Designing a minibinder against a WYL domain-containing protein

The target was a WYL domain-containing protein from Gammaproteobacteria, and the sequence used may be only one domain of it.

Target sequence: MSGHEIMAQRITTIVAELYQHGFVSRLKLMDEFNISERTLYRDLNRLGDRIIHDGNGIYRLAPAYVKPISLNNLQSLVRIFDMEDVFPTKKILSQPDFTSLNIRSLPGDPQAKRMLECNYGLFDKAIRENQICEFHYKEKQRSVAPYKLINTKGVWYLGAVENGNVKGFQLAKIHWLKLKNEYFTPEPGIIQYFIEEDDVWFSMNKQIVHVKIAADVSYYFQRRRILPAQKTISQESNGDLIVQTEMAHENQLFPLLRYWLPNLIIISPVEIQRRFYQKLNQQITELKKQCNGTTFDNQQQE

The site combined a helical surface, including Q111, R114, M115, C118, N119 and K125, with a neighboring loop running from W176 to N181. The binder had 78 residues.

Starting binder: MEITDAELEKVDRKVSELLSSMGLEARPVAYVSDKKGDRLVLLVQNSDGEFVVLAVPLRKEGNRIYFRLGDKEYAVEV

This is the structural model for those sequences.
Amino acid sequence: MSGHEIMAQRITTIVAELYQHGFVSRLKLMDEFNISERTLYRDLNRLGDRIIHDGNGIYRLAPAYVKPISLNNLQSLVRIFDMEDVFPTKKILSQPDFTSLNIRSLPGDPQAKRMLECNYGLFDKAIRENQICEFHYKEKQRSVAPYKLINTKGVWYLGAVENGNVKGFQLAKIHWLKLKNEYFTPEPGIIQYFIEEDDVWFSMNKQIVHVKIAADVSYYFQRRRILPAQKTISQESNGDLIVQTEMAHENQLFPLLRYWLPNLIIISPVEIQRRFYQKLNQQITELKKQCNGTTFDNQQQE
Amino acid sequence: MEITDAELEKVDRKVSELLSSMGLEARPVAYVSDKKGDRLVLLVQNSDGEFVVLAVPLRKEGNRIYFRLGDKEYAVEV
Repeated sequence: MSGHEIMAQRITTIVAELYQHGFVSRLKLMDEFNISERTLYRDLNRLGDRIIHDGNGIYRLAPAYVKPISLNNLQSLVRIFDMEDVFPTKKILSQPDFTSLNIRSLPGDPQAKRMLECNYGLFDKAIRENQICEFHYKEKQRSVAPYKLINTKGVWYLGAVENGNVKGFQLAKIHWLKLKNEYFTPEPGIIQYFIEEDDVWFSMNKQIVHVKIAADVSYYFQRRRILPAQKTISQESNGDLIVQTEMAHENQLFPLLRYWLPNLIIISPVEIQRRFYQKLNQQITELKKQCNGTTFDNQQQE
Repeated sequence: MEITDAELEKVDRKVSELLSSMGLEARPVAYVSDKKGDRLVLLVQNSDGEFVVLAVPLRKEGNRIYFRLGDKEYAVEV
């Protein structure tokens, strides 16, 4: 566990408290995290002009970051009181990248950002309460049992069960969300799956692939897990490693193999090996086409 | 007993029309049904681009769905 990960977790929790309760106490946070005043002050300073100090060790969101409601247009009409337990939630703000909730799915559109934030809070509620959700996704009505909100490469997904199958739904593509007055009992096997899974590749049917790693680069694979569910099986006398990996989809594994070419070789299954080489040959052919009018000019021979 | 998608569309349209008459643009986000009752969740924007989330309680009685904006109650025939 790096110091950066510990610090990111603290800052995320501080932001969660600010959004959930409207304020944070310096003394309470120091006690909760068992940190010095100097360390906490450094964390708070990273929030910059987003917070203001009220003089008693209490910090609040600055008004510029809490959008004011115009008296003439909104304040006279609206009670948001019933939805305060949806926004913000501790679960949303415990993620390491506080800003990634909104940006990479729908950059620069303030309305889409707000809708994503609202849907995130509603799904977080539905997960906590084991509440069935319905929504439109890719032009179809969906009914799901929601289990987890997952951020993969800056994109938010709902990990859920639809008709007994674990699926991922991109939050930005979910429309007309309904939280039903209907509940489910979470299945322990699916709960365990989501505890272990931190990627968009939601598949319970993973295929075992064996890979030989050249001695020249074996050092990197012995120091850390690079391949999905990497497990060292044996090491040959020349220093080459034989490792086992699990593949949910070829787009999970093949890019990694391409990065390390020619030092990583698929040993088995033979079908996966053949598909990888076929994909490489296709890519080489496509590159030759794009270099039309250069040194690669025999595309037309077959 | 349950409010249908078609009924929700009618309610959304009426709520949005009322808010529009006050200079507010509303977009539906969600419909929530739980122990606290039924609510239509809207994202409301004023002319300055400021947003607020509005939860509008719904009550269905017969062929009418009632909702409250401010201190007034409105009805939609469904």

All structures and binding outcomes here were computed rather than measured. In the starting model, the binder's first strand paired its backbone with target L177, L179 and N181. Its first helix reached target W176 and K178, while its second and third strands lay against the helical surface. Each round made swaps in the running best and was compared with it.

Round 1 tried P28G/A30R, and the variant was predicted to bind far more weakly. Both positions lay in the binder's first strand, where P28 had packed on target W176 and A30 on target L177. No reliable pose emerged for the variant. Glycine may have loosened the strand, or arginine may have been too bulky for the space alanine filled, but the two effects could not be separated. The starting design remained the running best.

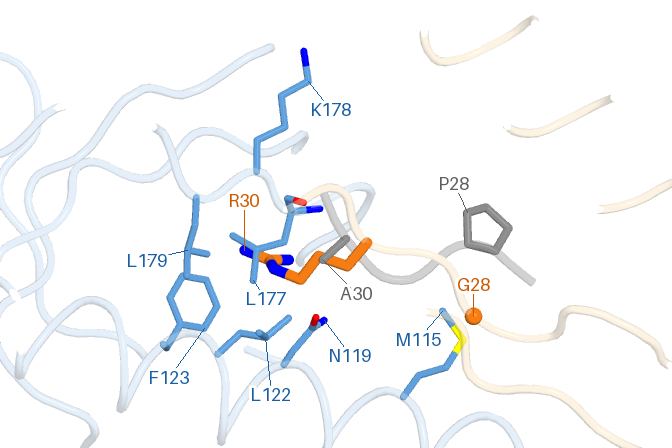
A30R and P28G on the earlier pose near target M115, N119, L122 and L177 to L179, with old side chains gray, new ones orange and target residues blue. Only one of the repeated predictions is pictured each time, with dashes for its possible hydrogen bonds; a bond that most other predictions lack is treated as absent in the text.

Round 2 made D12E/P28Q, which was predicted to bind more tightly. In the binder's first helix, D12 had had no lasting contact, whereas the longer E12 reached target W176. Q28 gave up proline's packing on W176, but lay against target M115 and hydrogen bonded to the M115 backbone and to N119. The pose shifted, bringing binder V29 onto W176 and L8 onto K178, while contacts from L24, L40 and V53 fell away. Glutamine's amide can form bonds that proline cannot, which may have helped, although neither swap was tested alone. Both were carried forward.

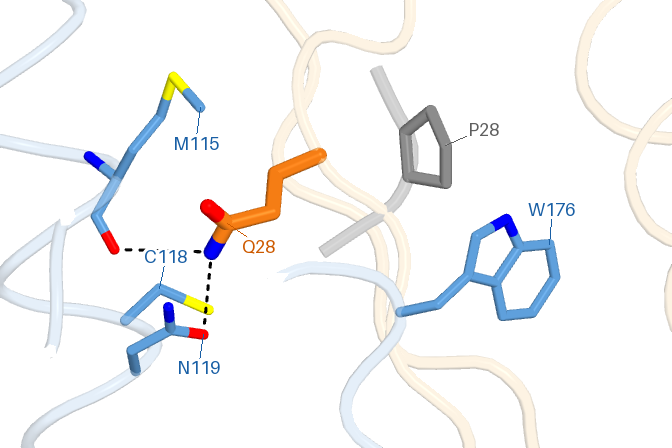
P28Q beside target M115, C118, N119 and W176.

Round 3 tested R27L alone, and predicted binding was weaker. Arginine at this first-strand position had packed on target Q111, and leucine did the same. The contacts therefore did not explain the loss, and R27 was retained.

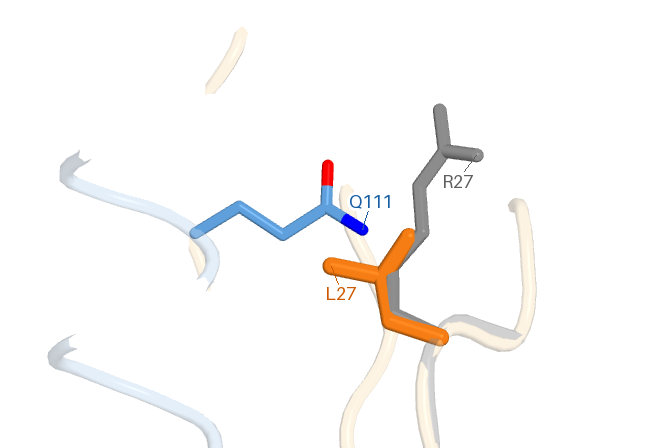
R27L beside target Q111, with the old binder overlaid on the new pose.

In round 4, D48E left predicted binding about the same. Neither acid made a lasting contact with the target from this binder loop, so an extra methylene with the same charge presumably had little to act on. The swap was not kept.

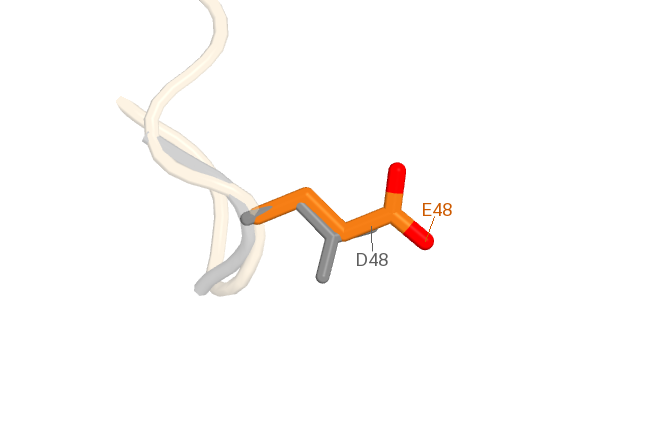
D48E, with no target residue near enough to be drawn.

Round 5 paired Q28H/S33W, giving a design predicted to bind far more weakly. Binder Q28 had engaged target M115 and N119. S33, further along the first strand, had paired its backbone with target L179 and N181, made a backbone hydrogen bond to Q131 and packed on N181. The variant could not be placed with confidence. Tryptophan may have crowded the close approach of the backbones, and histidine may have lacked glutamine's flexible reach. Both swaps were dropped.

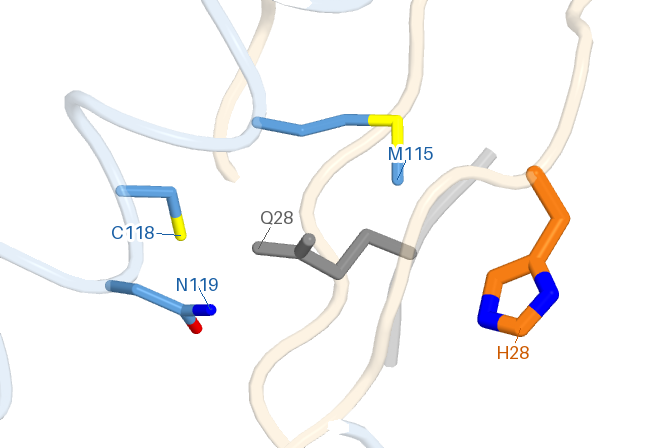
Q28H on the earlier pose, beside target M115, C118 and N119.

Round 6 introduced R68I, with little change in predicted binding. The position lay in the binder's fifth strand, and neither side chain held a contact with the target. A shift in pose returned binder V53 to target F87 without evident benefit, and the running best stood.

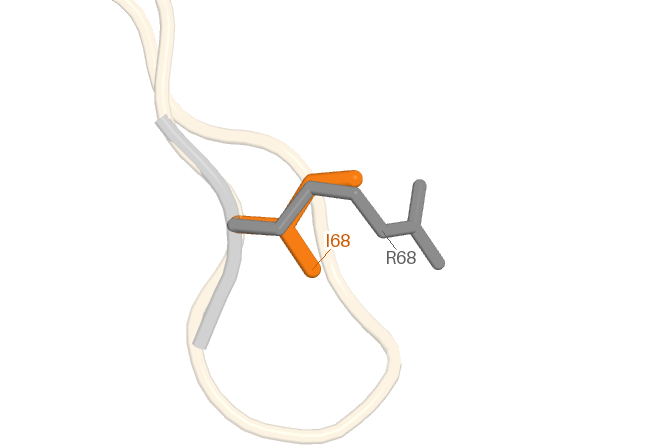
R68I, with no target residue within drawing range.

Round 7 combined D5E/S33D/K35R/L43Q and was predicted to bind far more weakly. The binder adopted a different pose. In the first helix, D5 had formed a salt bridge with target K178, but E5 paired with R223 and R224 instead. D33 left the strand pairing and made a backbone hydrogen bond to target Y220. In the following loop, K35 had only grazed target N181 and Y183, and R35 held no contact. Second-strand L43 had packed on target R114 and M115, whereas Q43 met the Q252 backbone and L256.

A charge at the paired strand and a polar group in place of leucine could each have disfavored the original site. The new contacts elsewhere evidently did not compensate, and none of the swaps was kept.

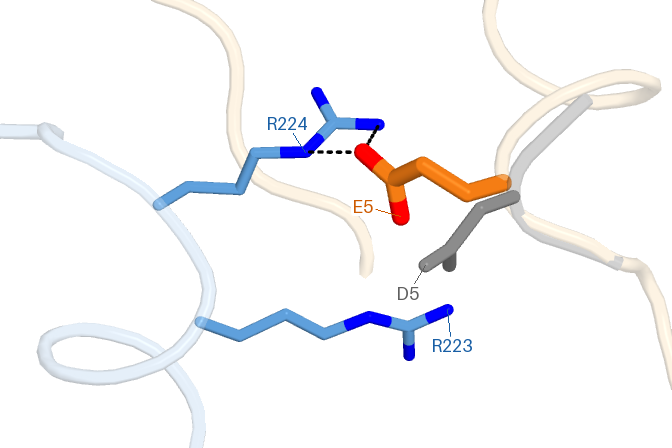
D5E beside target R223 and R224, with the old binder overlaid on the new pose.

Round 8 made R27G/V32A, and much weaker binding was predicted. These first-strand residues had packed on target Q111 and L179, respectively, and the variant yielded no trustworthy pose. Both swaps removed packing surface and substituted residues less inclined to form a strand, either of which could have contributed. The running best was unchanged.

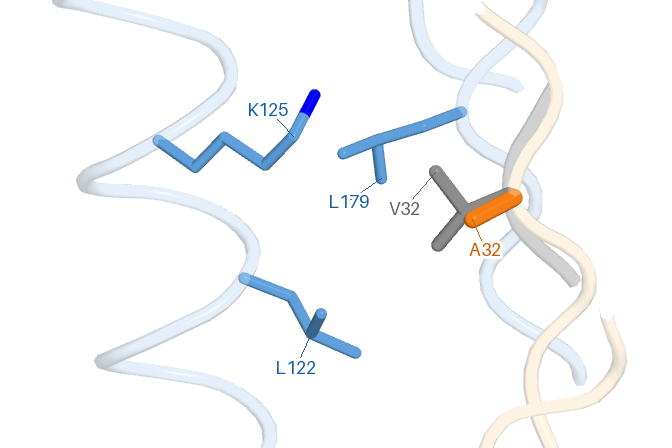
V32A on the earlier pose, near target L122, K125 and L179.

Round 9 brought E12F/S21R/Y31F/Q45K, a set predicted to bind more tightly. F12 lost the packing that E12 had made on target W176. Position 21, also in the first helix, had no lasting contact before or after, and second-strand K45 lost the slight touch of Q45 on target Q111. F31 kept tyrosine's backbone pairing with target L177 and L179 but no longer packed on K178.

The new side chains thus offered no direct explanation. The pose shifted, however: binder V29 gained packing on target C118 and a backbone bond with L177, and F51 gained a backbone hydrogen bond to R114. Binder D5 moved away from the like charge of target E134, while L8 left K178 and Q28 lost its bond to M115. The gain may have come from this reseating, and all four swaps entered the running best.

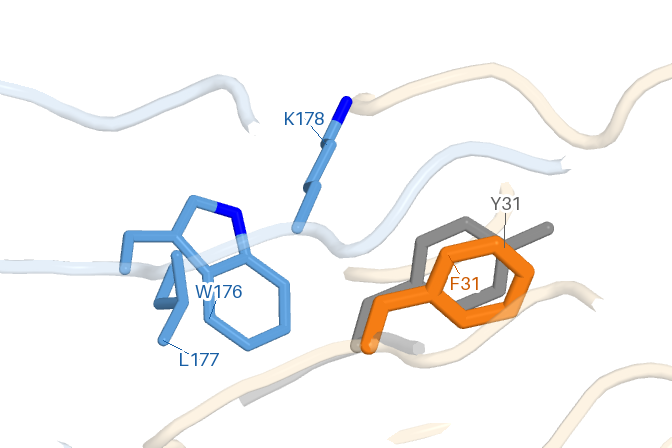
Y31F beside target W176, L177 and K178, with the old binder overlaid on the new pose.

Round 10 tried A30S by itself, and the design was predicted to bind more tightly. Serine packed on target L177 just as alanine had, and its hydroxyl showed no new hydrogen bond. The pose shifted again, placing binder E9 and F12 on target W176. The V29 and F51 contacts gained in round 9 disappeared, and D5 again approached target E134. The improvement belonged to this single swap, perhaps because a still-small side chain let the first helix settle onto the tryptophan. S30 was carried forward.

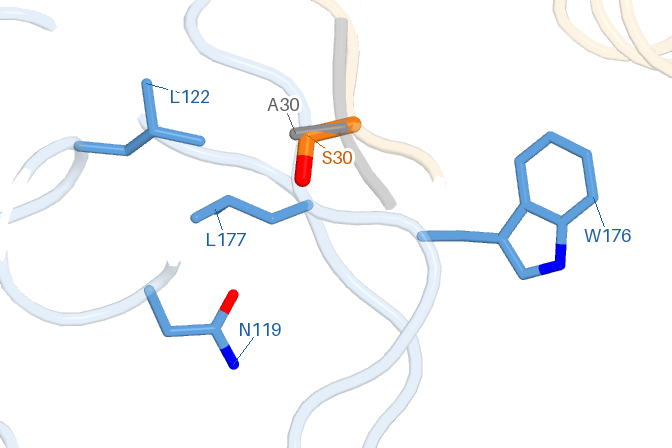
A30S among target N119, L122, W176 and L177.

Round 11 combined R27L/R68I, and predicted binding was essentially unchanged. Binder R27 had by then both packed on and hydrogen bonded to target Q111, and leucine kept only the packing. Position 68 again made no lasting contact. In the shifted pose, binder Q28 regained its bond to target N119, which may have offset the loss. Set beside round 3, this suggested that the cost of leucine depended on the rest of the design. Neither swap was kept.

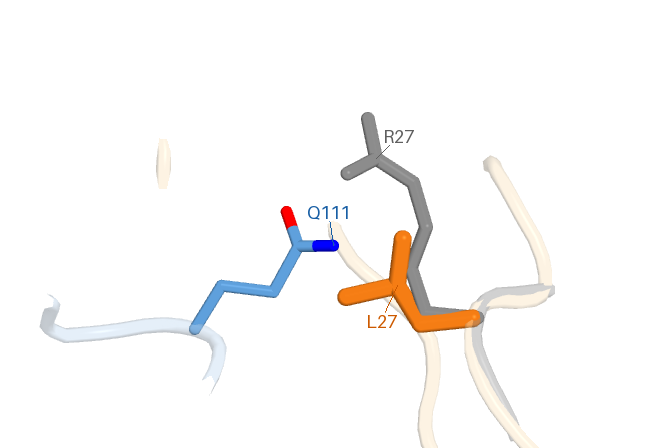
R27L beside target Q111, with the old binder overlaid on the new pose.

With L8R/D34E in round 12, the binder was predicted to bind far more weakly. L8 in the first helix had packed on target K178, and loop residue D34 had formed a salt bridge with target K125 while lying close to E129. No dependable pose was found. Arginine would have put a positive charge beside K178, and the longer glutamate might have fitted poorly between K125 and E129, but these remained inferences. The swaps were discarded.

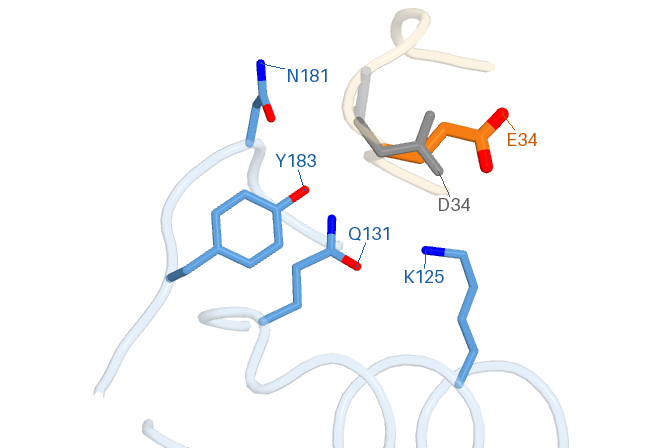
D34E on the earlier pose, near target K125, Q131, N181 and Y183.

Round 13 tested V52A/K60R, which was predicted to bind about as tightly as the running best. These positions, in the binder's third and fourth strands, had no lasting target contact before or after. A pose shift gave binder E2 a salt bridge with target K180 and I3 a backbone hydrogen bond to K178, and drew D5 away from E134. These favorable-looking changes brought no clear gain, and the swaps were not kept.

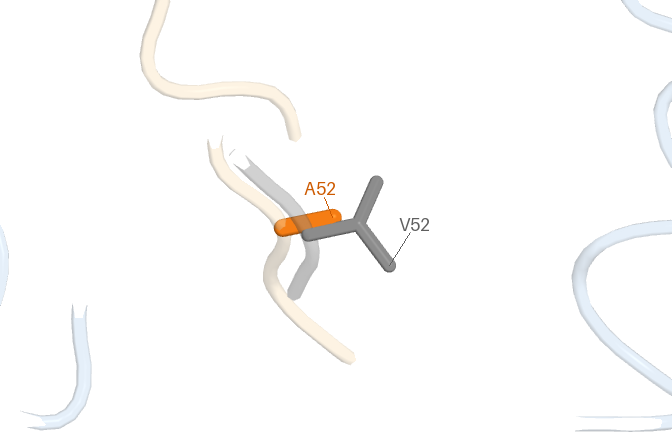
V52A, with no target residue close enough to be drawn.

Round 14 made L8Y/F31M/V32A/F51H, and the prediction was for much weaker binding. Binder L8 and F31 had packed on target K178, with F31 also pairing along the backbone. V32 had packed on target L179, and third-strand F51 on P110, Q111 and R114. The variant had no convincing pose. Altering so much nonpolar packing at once may have undermined both parts of the interface. V32A had also appeared in round 8, which made it a suspect without isolating it. The running best held.

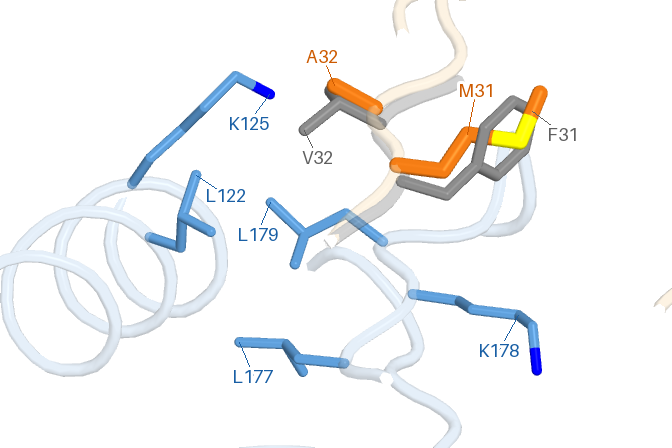
F31M and V32A on the earlier pose, near target L122, K125 and L177 to L179.

Round 15 tried Q28I/F31I/S33A/L43F, a variant predicted to bind far more weakly. Binder Q28 had bonded to the target M115 backbone, F31 and S33 had made the strand pairing, and L43 had packed on target R114, M115 and C118. Its placement was too uncertain to give new contacts. Isoleucine could not have supplied glutamine's side-chain hydrogen bond, and phenylalanine may have been too large at position 43. None of the swaps was retained.

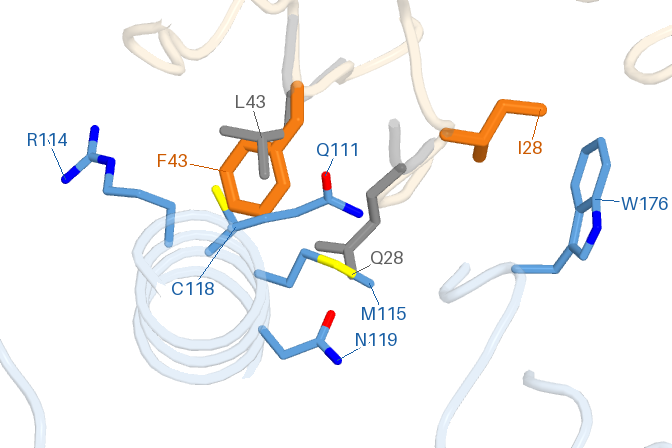
L43F and Q28I on the earlier pose, near target Q111, R114, M115, C118, N119 and W176.

Round 16 introduced D5E/Q28E/F31L/L43P, and predicted binding was much weaker. In a shifted pose, E5 traded the salt bridge with target K178 for contact with H136. E28 still packed on target M115 but lost the bond to its backbone, instead packing on H175 and W176 and bonding to H175 and the W176 backbone. L31 preserved the contacts of F31, while P43 kept target R114 and M115 but lost C118.

Elsewhere, binder R27 exchanged its bond to target Q111 for a salt bridge with D109, E9 left W176, and I3 and S30 gained hydrogen bonds to K178 and N119. Proline may have distorted the second strand, and the lost K178 salt bridge may have added to the cost. These swaps were dropped.

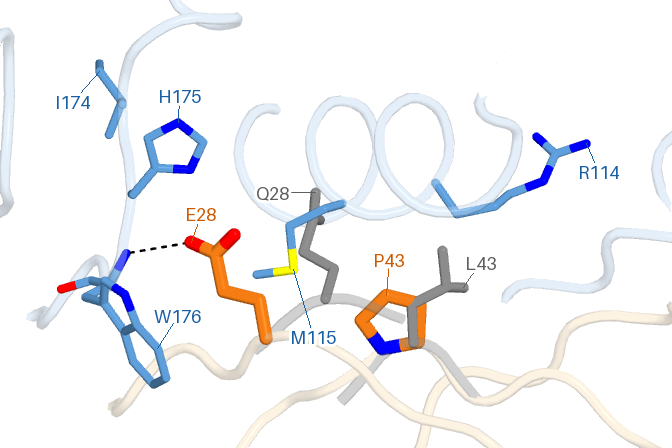
Q28E and L43P near target R114, M115, I174, H175 and W176, with the old binder overlaid on the new pose.

The overall best was the round 10 design, carrying D12F/S21R/P28Q/A30S/Y31F/Q45K relative to the start. It was predicted to bind far more tightly than the starting binder, with a confidently modelled interface.

Final binder: MEITDAELEKVFRKVSELLSRMGLEARQVSFVSDKKGDRLVLLVKNSDGEFVVLAVPLRKEGNRIYFRLGDKEYAVEV

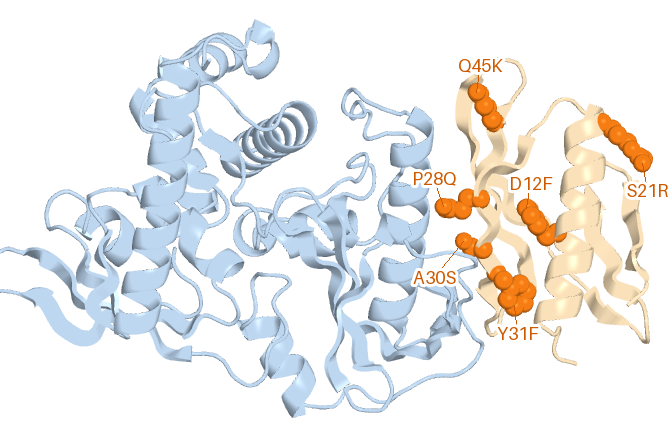
The final complex, with the target pale blue, the binder pale orange and side chains that differ from the start as orange spheres.

For this target, the predictions favored a binder strand whose backbone paired with target L177, L179 and N181 through positions 31 and 33. Along that strand they favored small serines at 30 and 33, phenylalanine at 31 against K178 and valine at 32 against L179. Glutamine at 28 met target M115, and arginine at 27 met Q111, though leucine there was tolerated in one background. Binder E9, F12 and V29 covered target W176, and L8 packed on K178. Nonpolar L43 and F51 lay on the target helix between P110 and C118, while aspartates at 5 and 34 paired with target K178 and K125.

The predictions disfavored designs that put glycine into the paired strand, bulk or charge at 30 or 33, alanine at 32, arginine at 8, longer acids at 5 or 34, or replacements for Q28, L43 or F51. Those cautions all came from combined swaps, so they applied less certainly to any single residue. Swaps at 48, 52, 60 and 68, which had no lasting contact with the target, made little predicted difference.